# A nanobody against a YdhG-like protein from Cohaesibacter

The target is a YdhG-like domain-containing protein from Cohaesibacter, possibly a single domain of it: MTQSLDKMSKDVEAAFAAFPDPARMALLTVRRWIHEIAGARSDVGAIHEEVKWGQPSFATRPKTGCPIRLGMPKDGRSAALYVPCQSKLIAQLREHYDASPPANWQFEGKRAIHFDPTKPLPETELRHAITLGLTYYSAKRD

The starting nanobody, numbered sequentially along the chain, is: QVQLVESGGGLVQPGRSLRLSCAASGYSFDFALMAWYRQAPGKQRELVASILFDGRANYADSVKGRFTISRDNGKNTVYLQMNSLKPEDTAVYYCNVDSLSYWGQGTQVTVSS

Here is the predicted structure of the unmutated complex.
């Protein structure tokens, strides 16, 4: 439990600490899933954490995936997983989820998945999304 | 390298059943979404069913109640049980994982009298 994945730079630690609970706890859970998935897969590079636009950001080295950011919209009503809006990631996820959306799951345009941090997290679906994000370049997709 | 091998197709009469299998390798299927698609002659490939790692499934309206998707995570295998087959189900059936651009050969299902 207290492994290397819990260690953060001071800037990243401060960015997570700035989120109010329960969003902070939910986003730390998603962070743990990002590290678990990356550590279990040979087609995902090492996770590099930094702060971009005030939000924790996760990149792969070498570049196997697209950047993932975790945060909250300005209205504070949700927690969110952000991806580059120029990527096809949200479109790829919509192919499977639009007809039968997961509980506690809202797409935003081409850039985000929102969830209510006071409700059970859609763990299987979020882990699926993280996997697609972390393998965005290493796995060929249409 | 990714490999997807579909099997279990055939020629059957309307109202009969078939069970398709897809063996997958060369990709980690942890938390992967697995799916069945079909393509009839002259038509675009269409999603038939999908299944999450935890077993929750979704179906196209045209097959709901007749088809059942399942997966064996220990064998990296996805199945499609097709009951009450109709001539409209005639197609080549393909499995897919995580929307990868890799496709197998598919398996032909023909439903006719």
């Amino acid at each position: 439990m207290t492994q290397s994945l819990d260690k953060m730079s001071k800037d990243v630690e401060a960015a997570f600490a700035a989120f109010p609970d329960p969003a902070r706890m939910a986003l730390l859970t998603v962070r743990r899933w990002i590290h678990e998935i990356a550590g279990a897969r040979s087609d995902v590079g090492a996770i590099h954490e930094e702060v971009k636009w005030g939000q924790p950001s996760f990149a792969t080295r070498p570049k196997t995936g697209c950047p993932i950011r975790l945060g909250m919209p300005k209205d504070g009503r949700s927690a969110a997983l952000y991806v580059p809006c120029q990527s096809k990631l949200i479109a790829q996820l919509r192919e499977h989820y639009d007809a039968s959306p997961p509980a506690n799951w809202q797409f935003e345009g081409k850039r985000a998945i929102h969830f209510d941090p006071t409700k059970p997290l859609p763990e299987t679906e979020l882990r699926h999304a993280i996997t697609l994000g972390l393998t965005y370049y290493s796995a060929k997709r249409d | 390298q990714v490999q997807l091998v579909e099997s279990g197709g055939g020629l059957v009469q309307p109202g009969r059943s078939l069970r398709l299998s897809c063996a997958a390798s060369g990709y980690s299927f942890d938390f992967a979404l697995m799916a069945w698609y079909r393509q009839a002659p002259g038509k675009q490939r269409e999603l038939v069913a999908s299944i999450l790692f935890d077993g929750r499934a979704n179906y196209a309206d045209s097959v709901k109640g007749r088809f059942t998707i399942s997966r064996d995570n220990g064998k990296n295998t996805v199945y499609l049980q097709m009951n009450s087959l109709k001539p409209e189900d005639t197609a080549v059936y393909y499995c897919n994982v995580d929307s990868l651009s890799y496709w197998g050969q598919g398996t032909q299902v023909t439903v006719s009298s």

All structures and binding effects here are model predictions, and experiments might show something different.

## CDR3 and the edge of CDR1

What does p.Ser99Tyr do to binding, given that this CDR3 serine hydrogen-bonds to the target's His96? Predicted binding is enhanced, and the variant becomes the reference. The tyrosine hydrogen-bonds to the backbone of target Gln92 and lies against Gln92, Glu95 and Leu132, while binder Ser50 takes up the bond to His96. The ring probably covers helical surface that serine cannot reach.

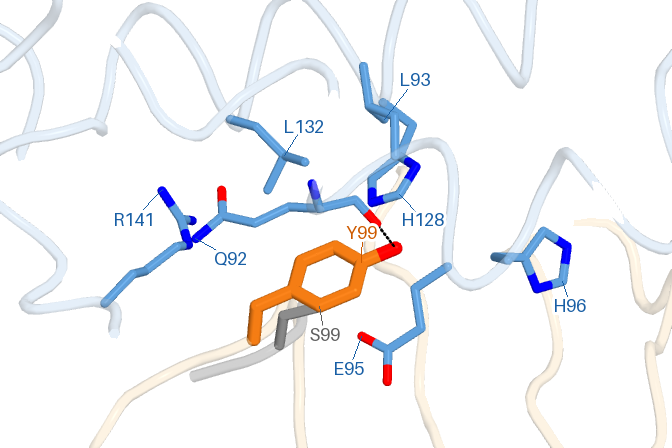
Close-up of p.Ser99Tyr near target Gln92, Glu95, His96 and Leu132, with the old side chain gray, the new one orange and target residues blue. Here and below, any dashes link polar atoms that lie close in one sampled model; the text counts only contacts that most of the models share.

Does p.Tyr27Asp, replacing a CDR1 hydrogen bond donor or acceptor beside the target's Arg141, improve binding? No, it makes predicted binding far worse, and the nanobody has no reliable placement. Aspartate might seem a natural partner for arginine, but it is much shorter than tyrosine and may bring its charge near target Asp43.

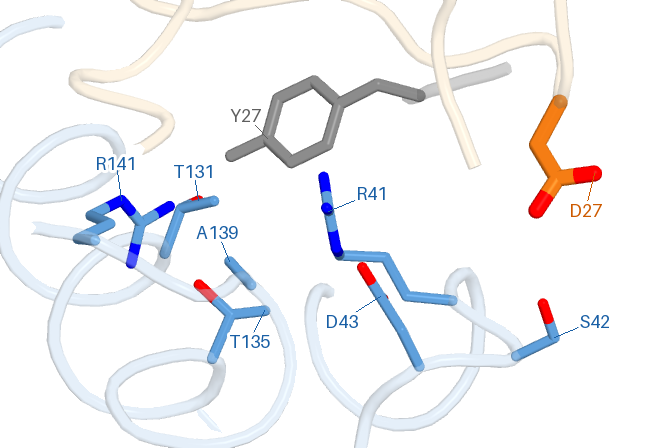
p.Tyr27Asp laid onto the reference pose, near target Arg41, Asp43 and Arg141.

## Along the target's helices

In CDR2, Asp54 touches and hydrogen-bonds to the target's Thr124, so would p.Asp54Gln tighten or loosen the grip? Neither, the model suggests, and the reference stands. Glutamine finds no steady partner, but binder Leu52 gains contact with target Thr124, Glu125 and His128, which may offset the loss.

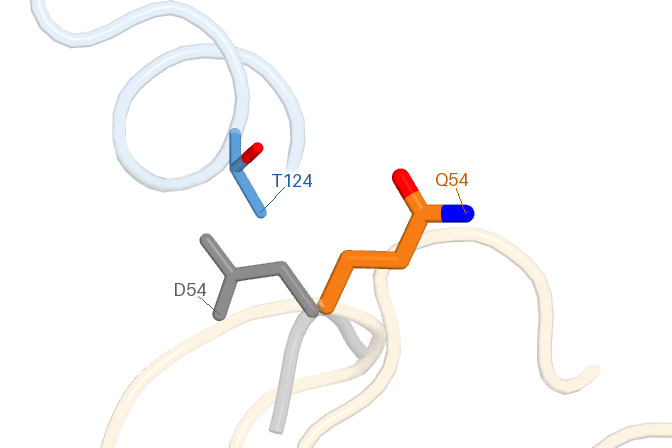
p.Asp54Gln beside target Thr124.

What follows from p.Leu33Ile, in a CDR1 residue that rests against the target's His96 and His128? Predicted binding is reduced. Isoleucine still meets both histidines, but binder Tyr37 loses its hydrogen bond to target Glu95 and binder Ser50 its packing with His96, despite new contacts elsewhere. Branching nearer the backbone may disturb the fit around these rings.

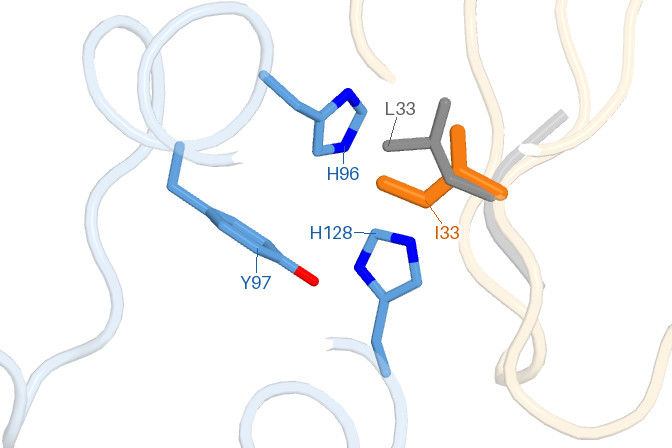
p.Leu33Ile with target His96, Tyr97 and His128.

Does p.Tyr99Ile improve binding, replacing the ring that meets the target's Gln92, Glu95 and Leu132? No, the prediction is roughly neutral, so tyrosine stays. Isoleucine keeps only Leu132, and other contacts rearrange, with binder Tyr27 bonding to target Asp43 and binder Tyr37 letting go of Glu95. Nonpolar bulk against Leu132 may be much of what this position needs.

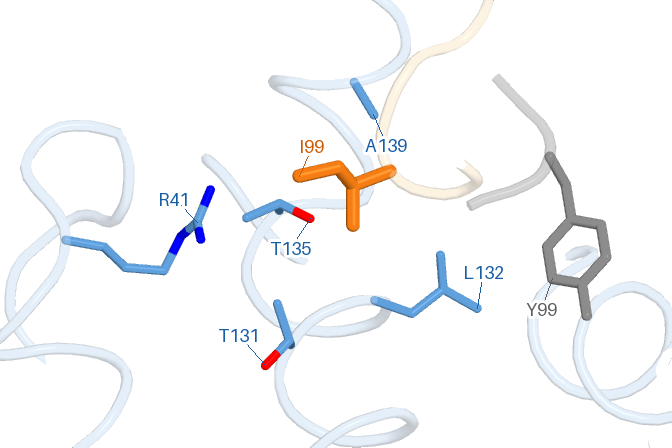
p.Tyr99Ile with the old binder laid onto the new pose, near target Thr131, Leu132 and Thr135.

## CDR1 and the His96 patch

Would p.Tyr27Leu, which removes the hydroxyl that bonds to the target's Arg141, tighten or loosen the grip? Loosen it greatly, in the prediction, and no trustworthy binding position emerges. With leucine faring as poorly as aspartate, nonpolar character alone seems insufficient. Tyrosine's reach, flat ring and polar tip may all matter.

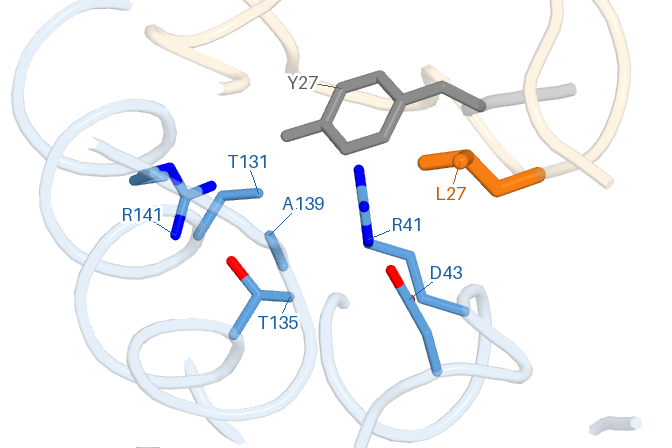
p.Tyr27Leu near target Arg41, Asp43, Thr135 and Arg141.

How does binding respond to p.Leu33Asp, at the leucine lying against target His96 and His128? Predicted binding is sharply reduced, and the model cannot settle on a complex. Aspartate resembles leucine in outline, but burying its charge is probably costly. Together with isoleucine, it suggests that both shape and nonpolar character count here.

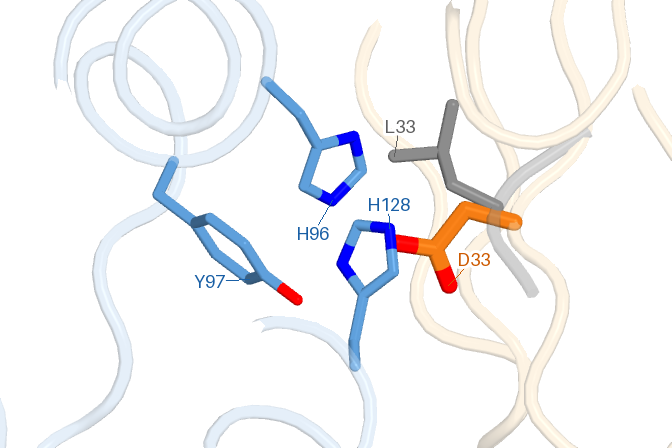
p.Leu33Asp laid onto the reference pose, with target His96, Tyr97 and His128.

Does p.Ser50Trp improve binding, where the CDR2 serine touches and hydrogen-bonds to the target's His96? Yes, predicted binding improves, and this variant, which keeps Tyr99, is the new reference. Tryptophan spreads across target His96, Tyr97 and Ser100. Binder Tyr99 now bonds to His96, although binder Tyr37 loses its bond to Glu95. The broad indole likely fills space beside the target's aromatic rings that serine leaves empty.

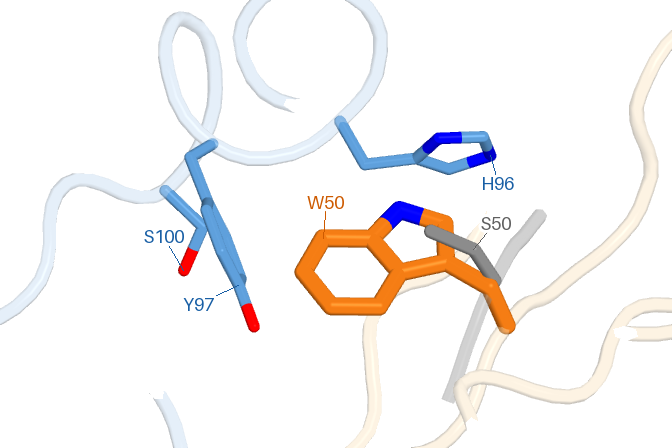
p.Ser50Trp with target His96, Tyr97 and Ser100.

In this reference, binder Tyr27 only grazes the target's Arg41, Asp43, Thr131, Thr135 and Ala139, so would p.Tyr27Lys tighten or loosen the grip? The model has it loosening greatly. Lysine forms a salt bridge with Asp43 but also brings its positive charge close to Arg41. This mixed-charge patch seems to suit a neutral ring better than either charge or leucine, however light the ring's contacts look.

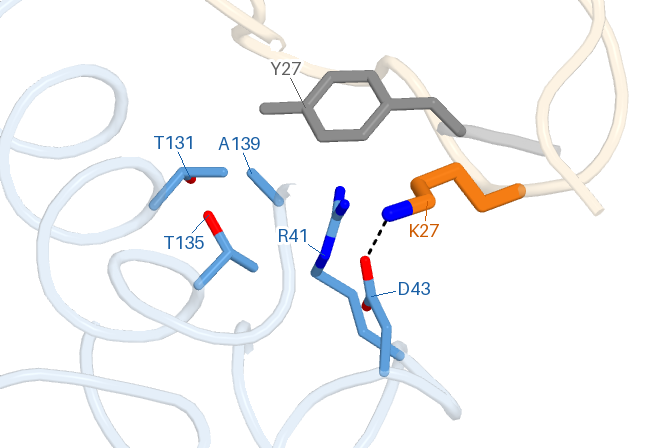
p.Tyr27Lys near target Arg41, Asp43, Thr131, Thr135 and Ala139.

## Around Thr124 and His128

What is the consequence of p.Asp98Leu, at a CDR3 residue that hydrogen-bonds to target His128 and touches Leu132? Predicted binding falls steeply, with no dependable arrangement of the two proteins. Leucine might suit Leu132, but it cannot accept a hydrogen bond from the histidine, and that polar link is probably an anchor.

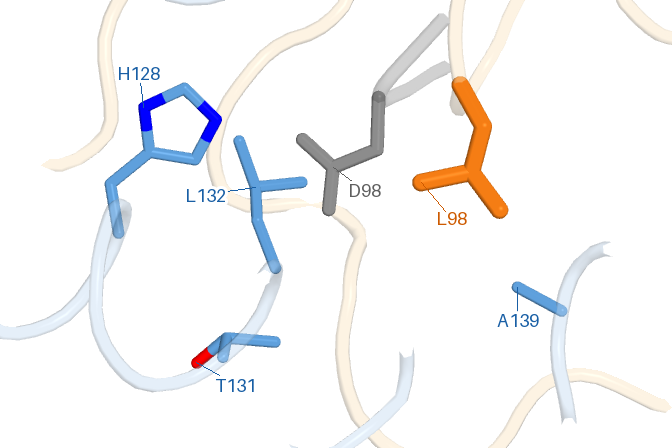
p.Asp98Leu laid onto the reference pose, near target His128, Thr131, Leu132 and Ala139.

Does p.Asp54Asn, at the aspartate that touches and bonds to target Thr124, improve binding? Yes, by prediction, and it joins Trp50 and Tyr99 in the reference. Asparagine keeps both interactions. In CDR1, the backbone of Asp30 gains a bond to target Arg41, and Phe31 gains contact with target Ala40 and Thr131. Shedding a negative charge near the target's Glu125 may help. Glutamine sheds it too but loses Thr124, which could explain its neutral result.

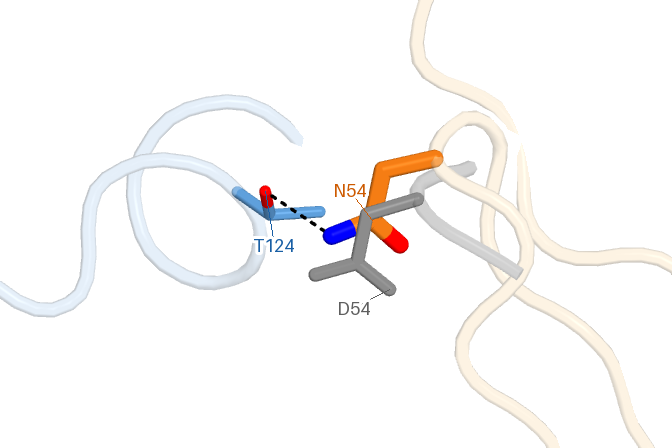
p.Asp54Asn beside target Thr124.

Binder Tyr99 now lies against target Gln92, His96, His128 and Leu132, with hydrogen bonds to His96 and the Gln92 backbone. Would p.Tyr99Thr tighten or loosen the grip? Loosen it greatly, the model predicts. Threonine touches only Glu95, and binder Phe53 parts from His128. Isoleucine, tolerated in an earlier reference, shares threonine's branching but reaches Leu132, so small, polar side chains such as threonine and serine probably cover too little surface.

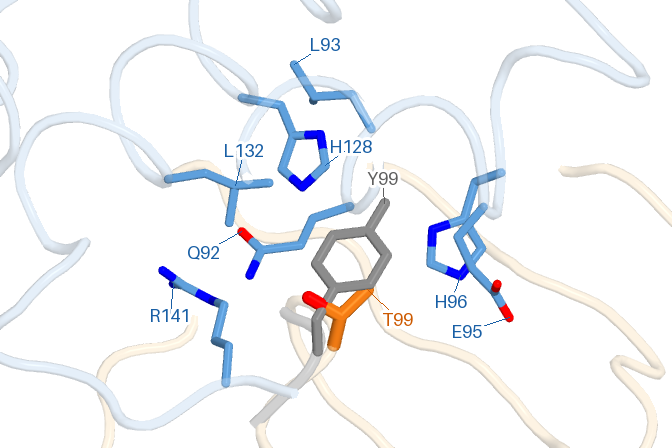
p.Tyr99Thr near target Gln92, Glu95, His96, His128 and Leu132.

What happens to binding with p.Leu52Gln, where the CDR2 leucine nestles among the target's Tyr97, Thr124, Glu125 and His128? Predicted binding is greatly reduced, and the nanobody's position becomes uncertain. The site likely wants a compact nonpolar side chain, since an amide would have to give up water with no assurance of new hydrogen bonds.

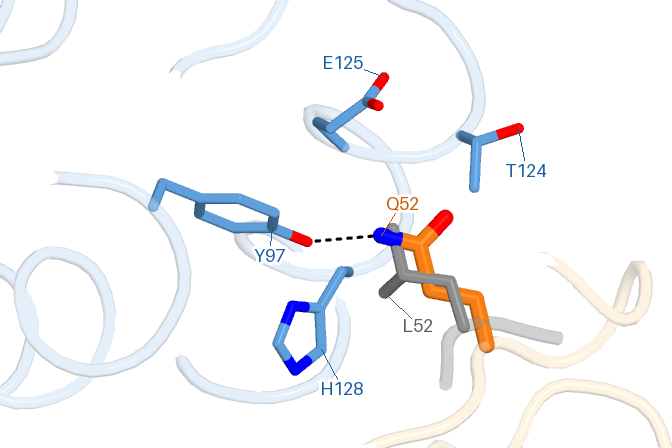
p.Leu52Gln with target Tyr97, Thr124, Glu125 and His128.

Does p.Phe53Tyr improve binding, adding a hydroxyl to the CDR2 ring that leans on target Thr124, Arg127 and His128? No, it makes predicted binding worse. Tyrosine keeps Thr124 and hydrogen-bonds to its backbone, but gives up Arg127 and His128. Binder Phe31 also loses target Ala40, and binder Tyr99 loses His128. Satisfying the hydroxyl may pull the ring from a better resting place.

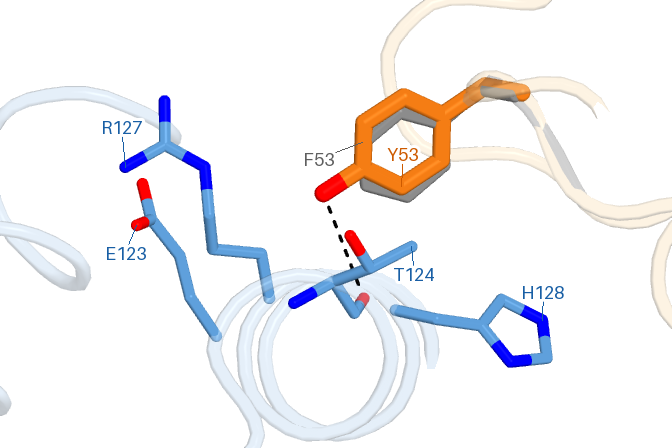
p.Phe53Tyr near target Glu123, Thr124, Arg127 and His128.

## CDR1 and the target's arginines

Binder Asp30 hydrogen-bonds to the target's Arg41 through its backbone, so would p.Asp30Gly tighten or loosen the grip? It is predicted to loosen it greatly. Glycine only brushes Arg41, binder Phe31 loses target Ala40 and Thr131, and binder Leu52 loses His128. Even a backbone bond can depend on the side chain: glycine may leave CDR1 too flexible, and it removes a negative charge near the arginine.

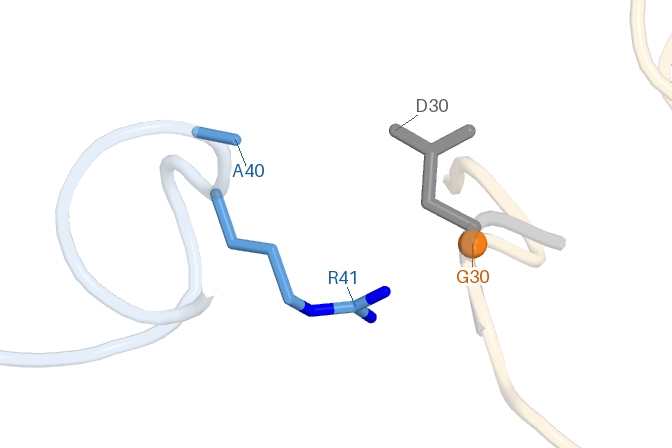
p.Asp30Gly beside target Ala40 and Arg41.

How does p.Asp98Arg affect binding, now that this aspartate bonds to target His128, touches Leu132 and holds Arg141 by a salt bridge and a backbone hydrogen bond? Predicted binding is severely reduced, and the model finds no convincing complex. A long, positive side chain would probably crowd the site and repel Arg141. Like leucine, it lacks the short carboxylate that seems to fit here.

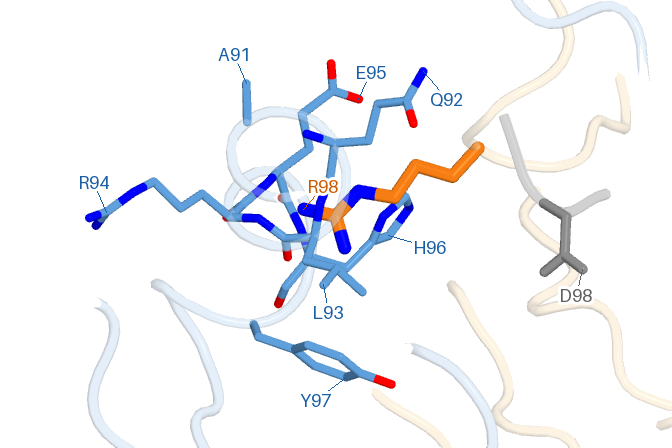
p.Asp98Arg laid onto the reference pose, with target Gln92, Glu95, His96 and Tyr97.

Does p.Ala32Leu improve binding, enlarging a CDR1 residue that just skims the target's His128? No, it makes predicted binding far worse. Leucine reaches Arg127 and His128, but the nanobody shifts. The backbones of binder Ser28 and Asp30 lose their bonds to target Arg41, and binder Phe31 loses Ile37. There seems to be no room for the extra bulk without displacing the loop.

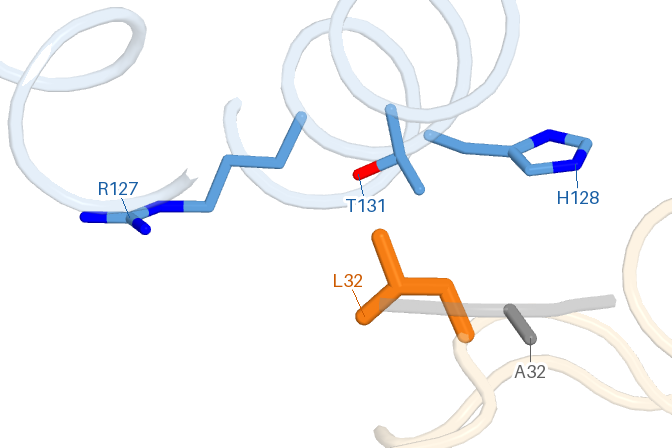
p.Ala32Leu near target Arg127, His128 and Thr131.

## The whole interface

The best design carries p.Ser50Trp + p.Asp54Asn + p.Tyr99 in place of the starting Ser99, and is predicted to bind far better than the starting nanobody, with a confidently modelled interface. Its sequence is: QVQLVESGGGLVQPGRSLRLSCAASGYSFDFALMAWYRQAPGKQRELVAWILFNGRANYADSVKGRFTISRDNGKNTVYLQMNSLKPEDTAVYYCNVDYLSYWGQGTQVTVSS

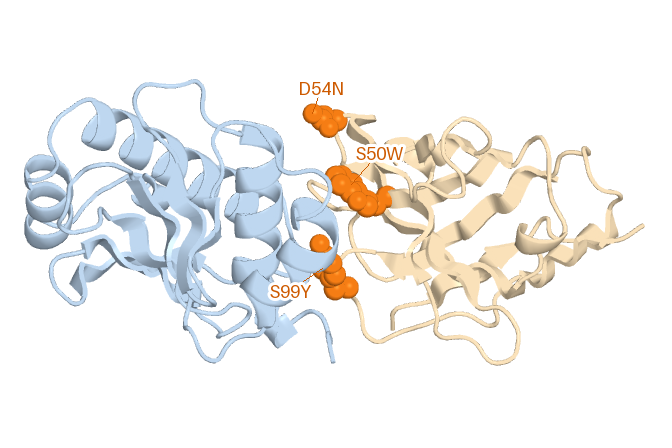
The final complex, with the target pale blue, the binder pale orange and the side chains that differ from the start as orange spheres.

So what does this target want from a binder? The predictions favor covering the helical surface around its His96, Tyr97, His128 and Leu132 with aromatic and nonpolar side chains: tryptophan at binder position 50, leucines at 33 and 52, phenylalanine at 53, and a substantial side chain at 99, where tyrosine and isoleucine perform similarly.

Around that core, they favor particular polar partners. Binder Asp98 links target His128 and Arg141, neutral Asn54 has the length to bond to target Thr124, and Tyr27 suits the mixed charges near target Arg41, Asp43 and Arg141. Aspartate at 30 and a small residue at 32 appear to keep the CDR1 backbone against the target's Arg41.

They disfavor charge at binder positions 27 and 33, leucine at 27, isoleucine at 33, an amide at 52, a hydroxyl on the ring at 53, loss of the carboxylate at 98, a small polar residue at 99, glycine at 30 and bulk at 32. In these models, a new contact is worth having when the surrounding interface can accommodate it.